# Editing a minibinder against a UspA domain-containing protein

Target sequence: MRKALVPVDGSANSDRAVQHLLTLAQTNPALEVLLLNVQPEVDDWQVRRFLKKEEVEAMEEAKGGDALQSARAILDAAQIKYQPLVLIGPVAETIAQTASAEQCDGIVMGTHGLGAAASMLLGSVSSDVIQQTTVPVTLVK

Starting binder sequence: MAARRYRERDPSMSPRSQLRQNIFLFKLLAVAYDRLKRKKVKSAEEKKAMAELIDEARYFASEIKYWKAVIAAQ

The predicted pose of the binder on its target:
């Protein structure tokens, strides 16, 4: 693996995926790491009609930056180089498309989203990503 | 669309992700409301917009309550 896409949402689940990535990055110092948060589009007419597009995008980018913070702290403490990125779009679709566009040869992500669905095999985002990409996916419990 | 034409609940999003998104949408409306509230003199259009913002904020507040209940039941 030369370039890993690491989608995170600020949850403990995604932080565990970052912790696992440390083991890969420490055995391969040449590994490129792209740390990604995807914010859903604000398509809601109920909101869009009251705020300019630029204002909404600025607040989405700030929310995305906040979502990267715990993962960045883990990587910084381990002195692992990475590129942070916030994108706006459908979550799983954007992850799959970014892996292709950035020429990532691996995706490292958590198996589950938040909540009691931990007894399920996969969360909805991870399940959807697997269905939409040919890039190898490492799922971290 | 099923129950609401603005958007439906996305089953591909986790309950906590849905909660976070609805809190964010509520905050966006609060910014717009606060901007209008601070004006000393408001047009009829601006007064109407404030009433509409309150109605939309109430919708997202009910969605927040719903998702909190879903999470609490897990």
């Amino acid at each position: 693996m030369r370039k890993a896409l690491v989608p995170v949402d600020g949850s403990a689940n995604s932080d565990r995926a970052v912790q696992h990535l440390l083991t890969l990055a420490q055995t391969n110092p040449a590994l490129e790491v792209l740390l990604l948060n995807v914010q859903p589009e604000v398509d809601d007419w109920q909101v869009r009609r009251f705020l300019k597009k630029e204002e909404v995008e600025a607040m989405e980018e700030a929310k995305g930056g906040d979502a990267l913070q715990s993962a960045r702290a883990i990587l910084d403490a381990a002195q692992i180089k990475y590129q942070p990125l916030v994108l706006i779009g459908p979550v799983a679709e954007t992850i799959a498309q970014t892996a292709s566009a950035e020429q990532c040869d691996g995706i490292v992500m958590g198996t589950h989203g938040l909540g009691a669905a931990a007894s399920m095999l996969l969360g909805s985002v991870s399940s959807d990503v697997i269905q939409q990409t040919t890039v190898p996916v490492t799922l971290v419990k | 669309m099923a129950a609401r034409r603005y958007r439906e609940r996305d089953p591909s999003m986790s309950p906590r992700s849905q909660l976070r998104q609805n809190i964010f949408l509520f905050k966006l409306l609060a910014v717009a409301y606060d901007r209008l509230k601070r004006k000393k003199v408001k047009s009829a259009e601006e007064k109407k917009a404030m009433a509409e913002l309150i109605d939309e904020a109430r919708y997202f507040a009910s969605e927040i309550k719903y998702w909190k209940a879903v999470i609490a039941a897990q």

The site on this UspA domain-containing protein spans Pro40 to Lys63, plus Ser124. The target's nonpolar Val42, Trp45, Val47, Phe50, Leu51 and Met59 lie among polar and charged residues, including Asp43, Asp44, Gln46, Arg49, Glu55 and Lys63. The 74-residue binder meets them with an N-terminal loop and two helices.

All structures and outcomes here are computed rather than measured, drawn from assessments of predicted interfaces. Each variant is compared with the parent sequence, the best design so far, and its edits carry forward only if it comes out ahead. From here on, residues belong to the binder unless marked as the target's.

## Phe60Leu

Phe60Leu is predicted to weaken binding. On helix 2, Phe60 rests against target Gln46 and Val47. The smaller leucine may cover them less well, although the variant yields no reliable pose to check.

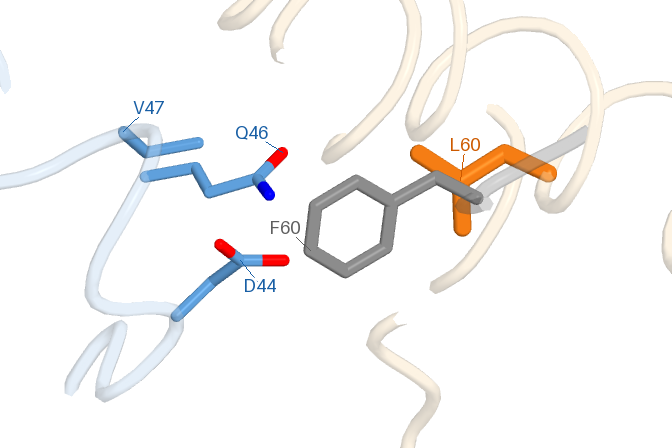
Phe60Leu beside target Asp44, Gln46 and Val47, with the old side chain gray, the new one orange and target residues blue. Dashes in these pictures mark polar contacts in a single prediction; the discussion ignores those that don't recur across predictions.

## Phe24Met

Phe24Met comes out behind in the prediction. From helix 1, the ring reaches target Val42, Met59, Glu60 and Lys63. Methionine keeps only the first contact, suggesting that a flexible chain cannot replace a broad aromatic face here.

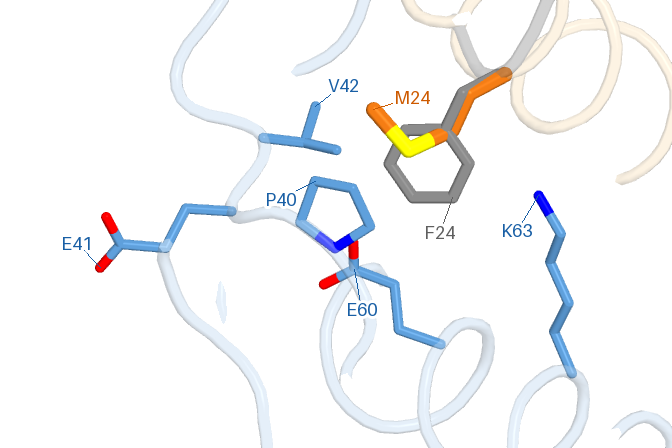
Phe24Met near target Val42, Glu60 and Lys63, with the old binder overlaid on the new pose.

## Arg4His, Arg35Leu and Leu53Phe

Together these edits sharply diminish predicted binding. In the parent sequence, loop residue Arg4 grazes target Gln46, Arg35 on helix 1 pairs with target Glu55, and Leu53 on helix 2 meets target Phe50. Losing a salt bridge or adding bulk could hurt, but the new pose is too uncertain to say.

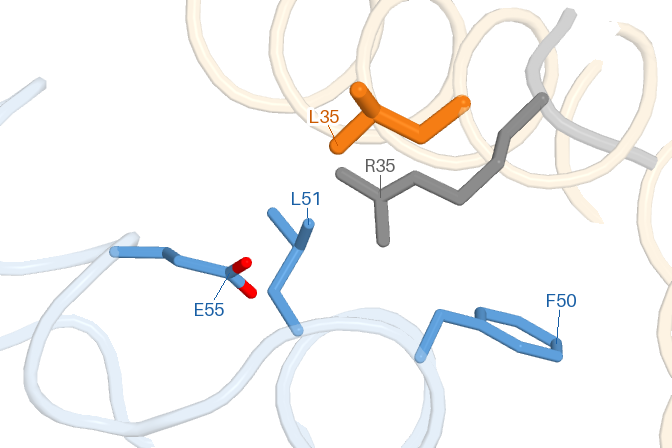
Arg35Leu beside target Phe50, Leu51 and Glu55.

## Leu29Phe

Predicted binding weakens with Leu29Phe. This helix 1 leucine nestles against target Val47 and Phe50. No dependable pose emerges, so a poor fit for the rigid ring remains an inference.

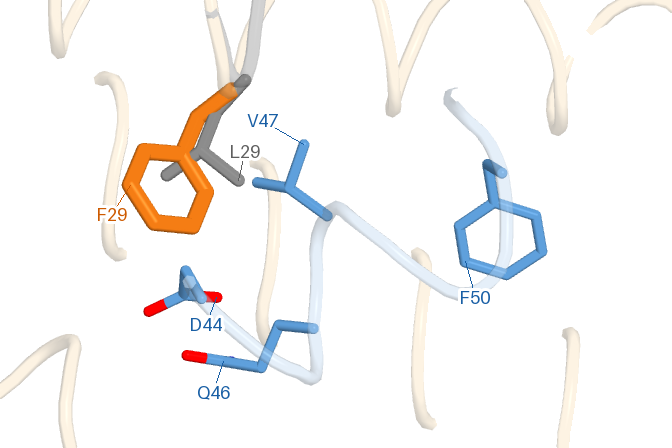
Leu29Phe near target Val47 and Phe50.

## Glu56His

Glu56His leaves predicted binding about level. On helix 2, glutamate hydrogen-bonds to target Gln46 and forms a salt bridge with target Arg49. Histidine gives up both bonds but lies against target Trp45, Gln46 and Phe50, while Arg5 gains a backbone hydrogen bond to target Trp45. The exchanges appear to cancel.

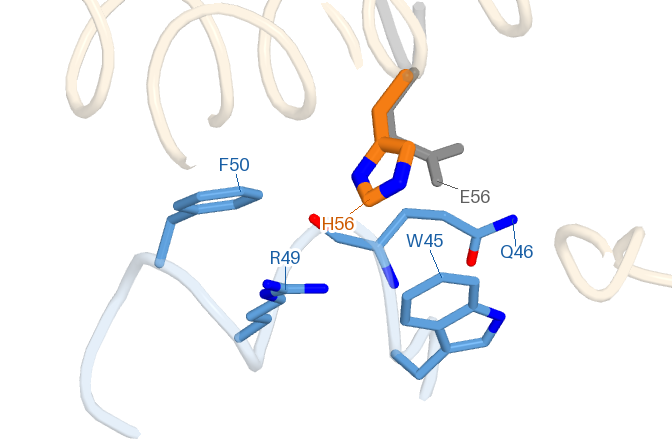
Glu56His among target Trp45, Gln46, Arg49 and Phe50.

## Glu56Asp

Glu56Asp is predicted to boost binding and enters the parent sequence. The shorter acid still touches target Gln46 but loses its hydrogen bond and salt bridge. Gains elsewhere may outweigh this: Arg5 meets target Trp45, Arg7 pairs with target Asp43, and Leu36 reaches target Phe50.

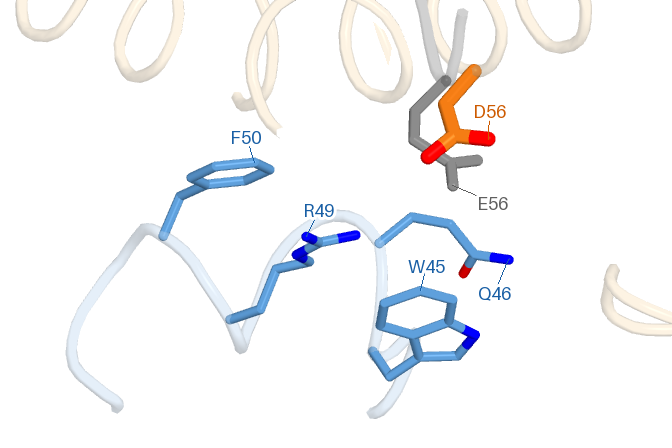
Glu56Asp among target Trp45, Gln46, Arg49 and Phe50.

## Leu53Ile

The prediction hardly moves with Leu53Ile. Both isomers offer nonpolar surface to target Phe50. Arg5 and Leu36 lose their new contacts and Arg4 nears the like-charged target Arg49, apparently at little net cost.

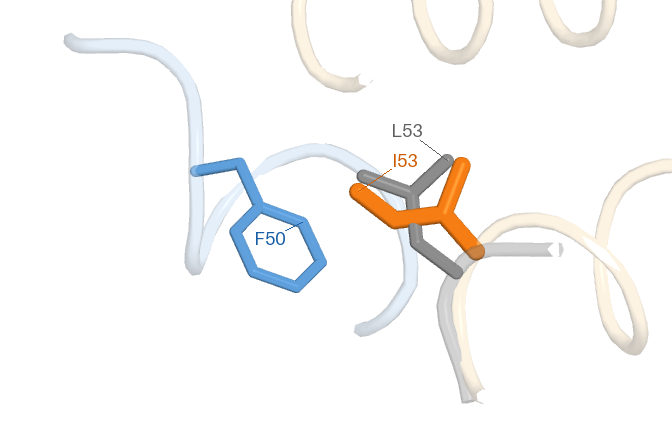
Leu53Ile beside target Phe50.

## Leu29His, Val31Ile, Ala32Phe and Ala49Tyr

This variant falls far behind in the prediction. Leu29 originally contacts target Val47, Val31 brushes target Leu51 and Met59, and the alanines, one on each helix, adjoin target Phe50. Added bulk and polarity may spoil this close fit, but the variant cannot be placed reliably and no edit is isolated.

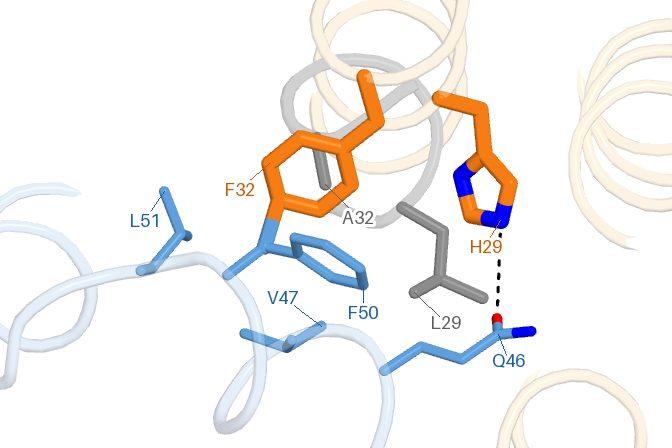
Leu29His and Ala32Phe near target Val47, Phe50 and Leu51.

## Leu28Trp

Leu28Trp is predicted to weaken binding greatly. Leucine projects from helix 1 into the cluster of target Val42, Val47, Leu51 and Met59. Tryptophan is probably too large for that space, though its own pose is unresolved.

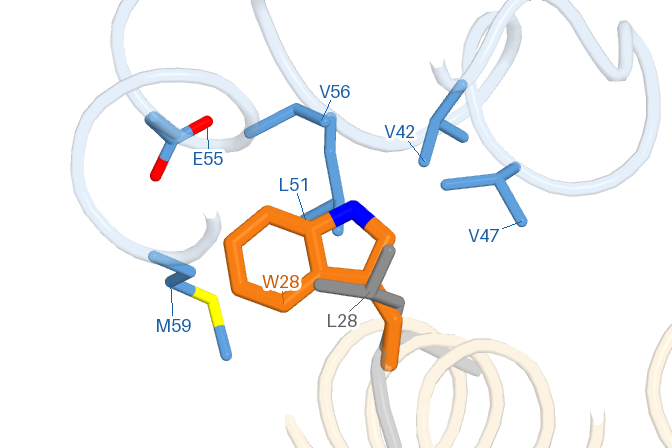
Leu28Trp overlaid on the earlier pose, among target Val42, Val47, Leu51 and Met59.

## Ser17Ala

Ser17Ala makes little difference to predicted binding. Neither residue at this helix 1 position steadily touches the target, and Arg16 loses its contact with target Gly115 without evident penalty.

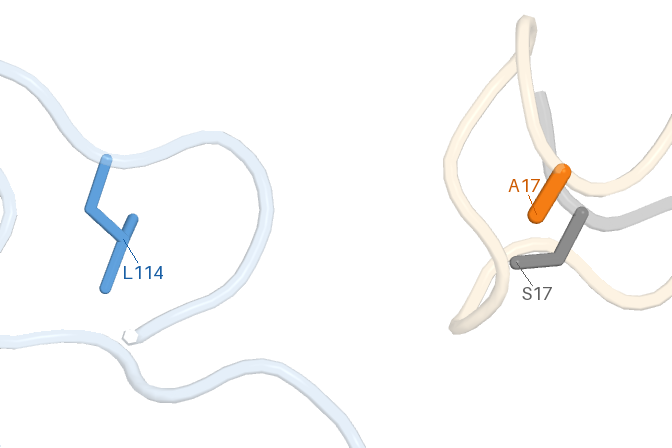
Ser17Ala with target Leu114.

## Arg5Ala, Arg20Asp, Ala49Asp and Asp56Glu

These edits come out ahead in the prediction, and all carry forward. Ala5 gives up contact with target Trp45 but keeps the backbone hydrogen bond to target Gln46 and removes a positive charge near target Arg49. Arg4 now engages both target Trp45 and Gln46.

On helix 1, Asp20 trades contact with target Leu114 for a salt bridge to target Lys63. Asp49 stays against target Phe50, and the restored Glu56 again pairs with target Arg49. Better charge matching plausibly explains the gain, though no single edit can claim it.

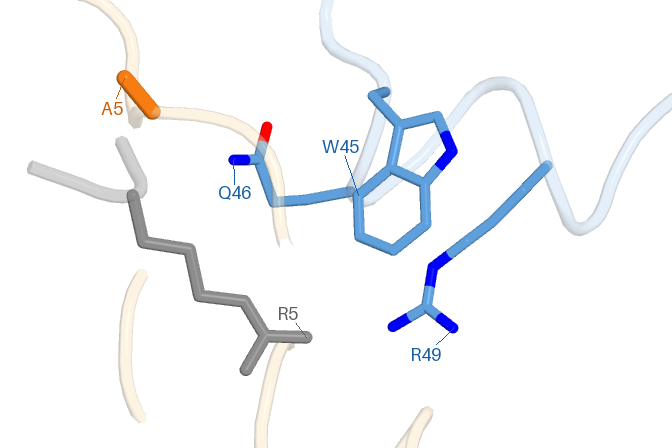
Arg5Ala beside target Trp45, Gln46 and Arg49.

## Phe24His, Leu25Val and Leu28Met

Predicted binding drops steeply with these helix 1 edits. His24 loses target Val42, and the shorter Val25 loses target Val42 and Asp44. Met28 retains leucine's partners and adds target Val56, but Leu29 and Phe60 also shed contacts. Looser hydrophobic packing is the likely cost.

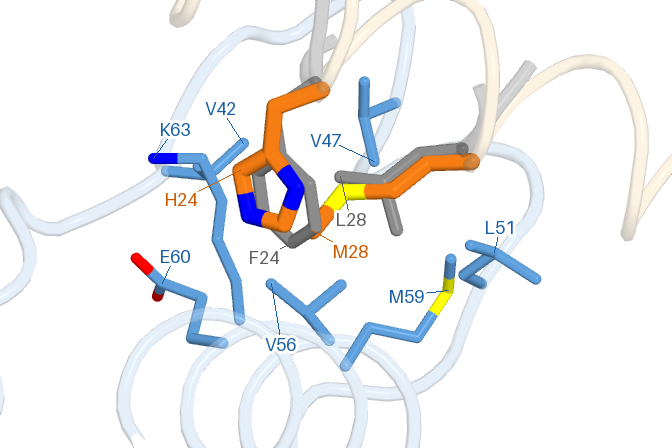
Leu28Met and Phe24His near target Val42, Val47, Met59 and Lys63.

## Ala2Ser, Arg16Glu and Leu53Ile

This combination is predicted to strengthen binding and becomes the parent sequence. Loop position 2 has no steady partner either way, Glu16 on helix 1 loses arginine's contacts with target Leu114 and Gly115, and Ile53 remains against target Phe50. These changes do not explain the gain. It may be indirect, since Ala32 now touches target Phe50 and Arg35 hydrogen-bonds to that residue's backbone.

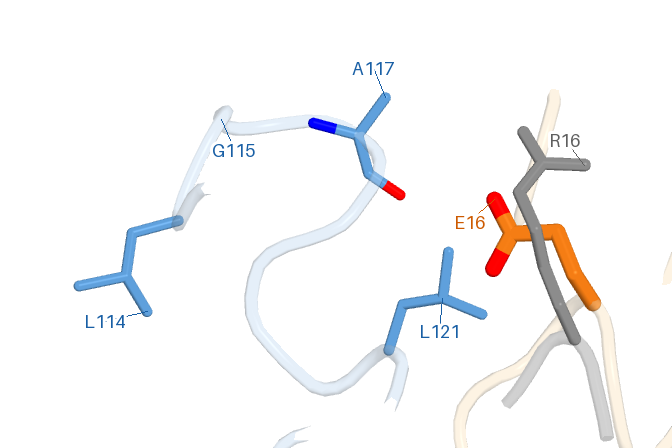
Arg16Glu with target Leu114, Gly115, Ala117 and Leu121.

## Ala3Arg, Tyr6Arg and Ile53Leu

The trio is predicted to diminish binding. Loop positions 3 and 6 stay by target Trp45 and Gln46 respectively, and position 53 by target Phe50. The cost may arise elsewhere, as Arg4 and Arg35 lose hydrogen bonds and Arg7 loses its bridge to target Asp43.

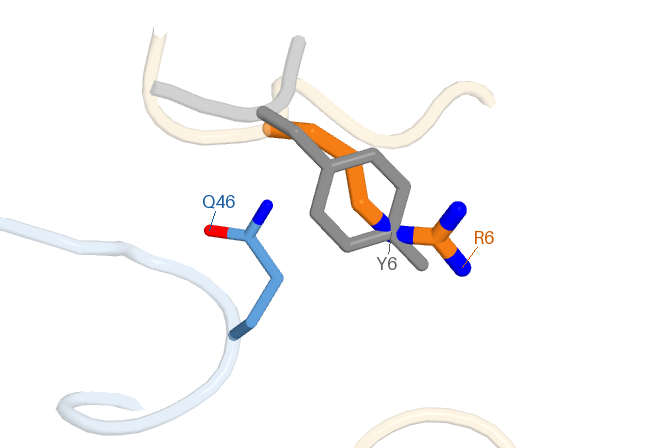
Tyr6Arg beside target Gln46.

## Ala5Arg, Ser12Gly, Leu25Tyr and Glu52Gly

This variant roughly ties in the prediction. Tyr25 preserves contact with target Val42, Asp44 and Val47, and loop position 12 still skims target Ser124. Arg5 loses the backbone bond to target Gln46, and Gly52 on helix 2 forfeits a bridge to target Arg49. New contacts from Val31 to target Leu51 and Glu55 may compensate.

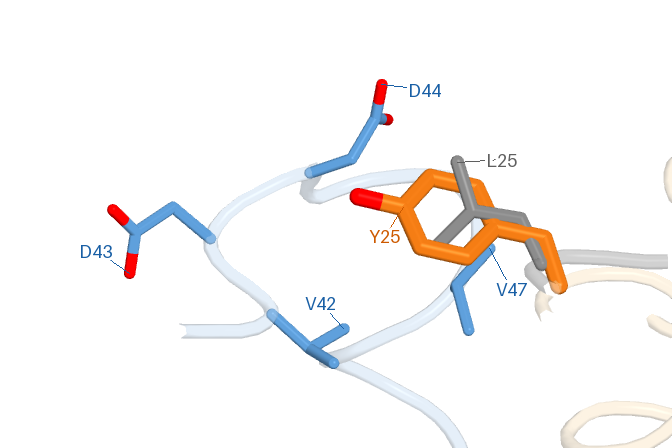
Leu25Tyr near target Val42, Asp44 and Val47.

## Glu16Phe, Lys27Met, Leu29Ser and Asp49Ser

These edits come out far behind in the prediction. Neither Phe16 nor Met27, both on helix 1, holds a steady contact, while Ser49 stays against target Phe50. Small, polar Ser29 loses target Phe50 and only grazes target Val47. The binder shifts, and residues 4 to 6 lose their hold on target Gln46. Removing Leu29 is a plausible but unisolated cause.

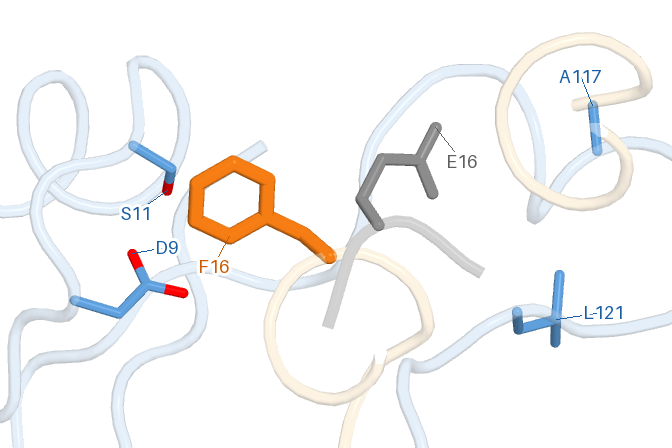
Glu16Phe with target Asp9, Ser11, Ala117 and Leu121.

## Ala5Ser, Arg7Ile, Leu28Phe and Glu52Asp

Binding is predicted to weaken greatly here. Ser5 loses the backbone bond to target Gln46, Ile7 cannot form salt bridges with target Asp43 and Asp44, and the shorter Asp52 no longer pairs with target Arg49. Phe28 keeps leucine's partners and adds target Val56, so the lost polar interactions may matter most, though crowding remains possible.

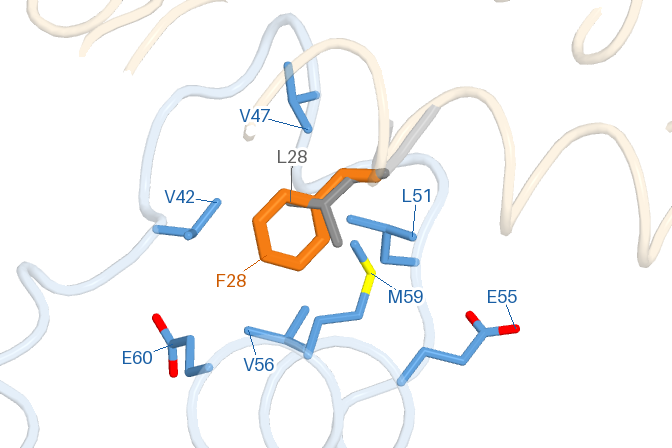
Leu28Phe among target Val42, Val47, Leu51, Val56 and Met59.

## Phe24Tyr

Phe24Tyr diminishes predicted binding. The added hydroxyl allows hydrogen bonds to target Glu60, but the ring leaves target Val42, and the binder's loop loses bonds to target Gln46 and Asp43. New hydrogen bonds apparently do not repay the disturbed fit.

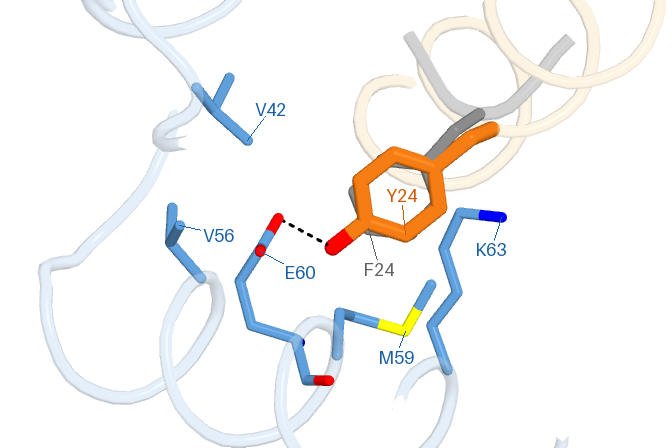
Phe24Tyr near target Val42, Met59, Glu60 and Lys63.

## What this target wants from a binder

The best design is the parent sequence established by Ala2Ser, Arg16Glu and Leu53Ile, which also carries Arg5Ala, Arg20Asp and Ala49Asp. It comes out far ahead of the start in the prediction, with a confidently modelled interface.

Final binder sequence: MSARAYRERDPSMSPESQLDQNIFLFKLLAVAYDRLKRKKVKSAEEKKDMAEIIDEARYFASEIKYWKAVIAAQ

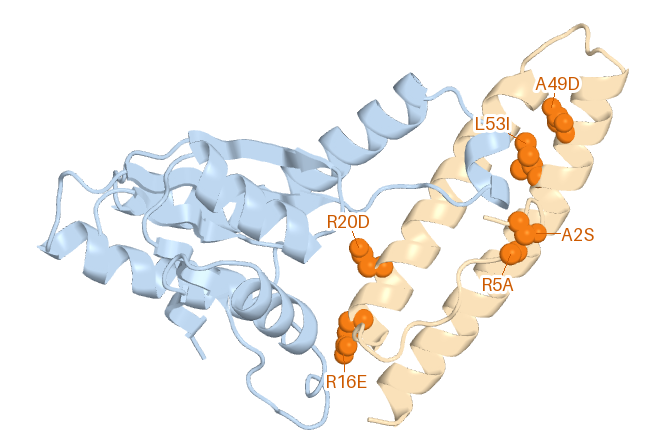
The final complex, with the target pale blue, the binder pale orange and side chains that differ from the start as orange spheres.

The predictions favor a closely fitted nonpolar center: Phe24 and Leu28 against target Val42 and Met59, Leu29 and Phe60 against target Val47, and small Ala32 with aliphatic residue 53 beside target Phe50. Position 25 suits leucine and accepts tyrosine in one combination.

Around that center, they favor complementary charges: Arg7 for target Asp43 and Asp44, Asp20 for target Lys63, Arg35 for target Glu55, and Glu52 and Glu56 for target Arg49, although those last bridges appear negotiable. The backbone of residues 4 and 5 holds target Gln46.

The predictions discourage large rings at 28 or 29, replacing Phe24 even with tyrosine, and shrinking Phe60. They also disfavor combinations that put polar residues in the center or strip several of the loop's bonds.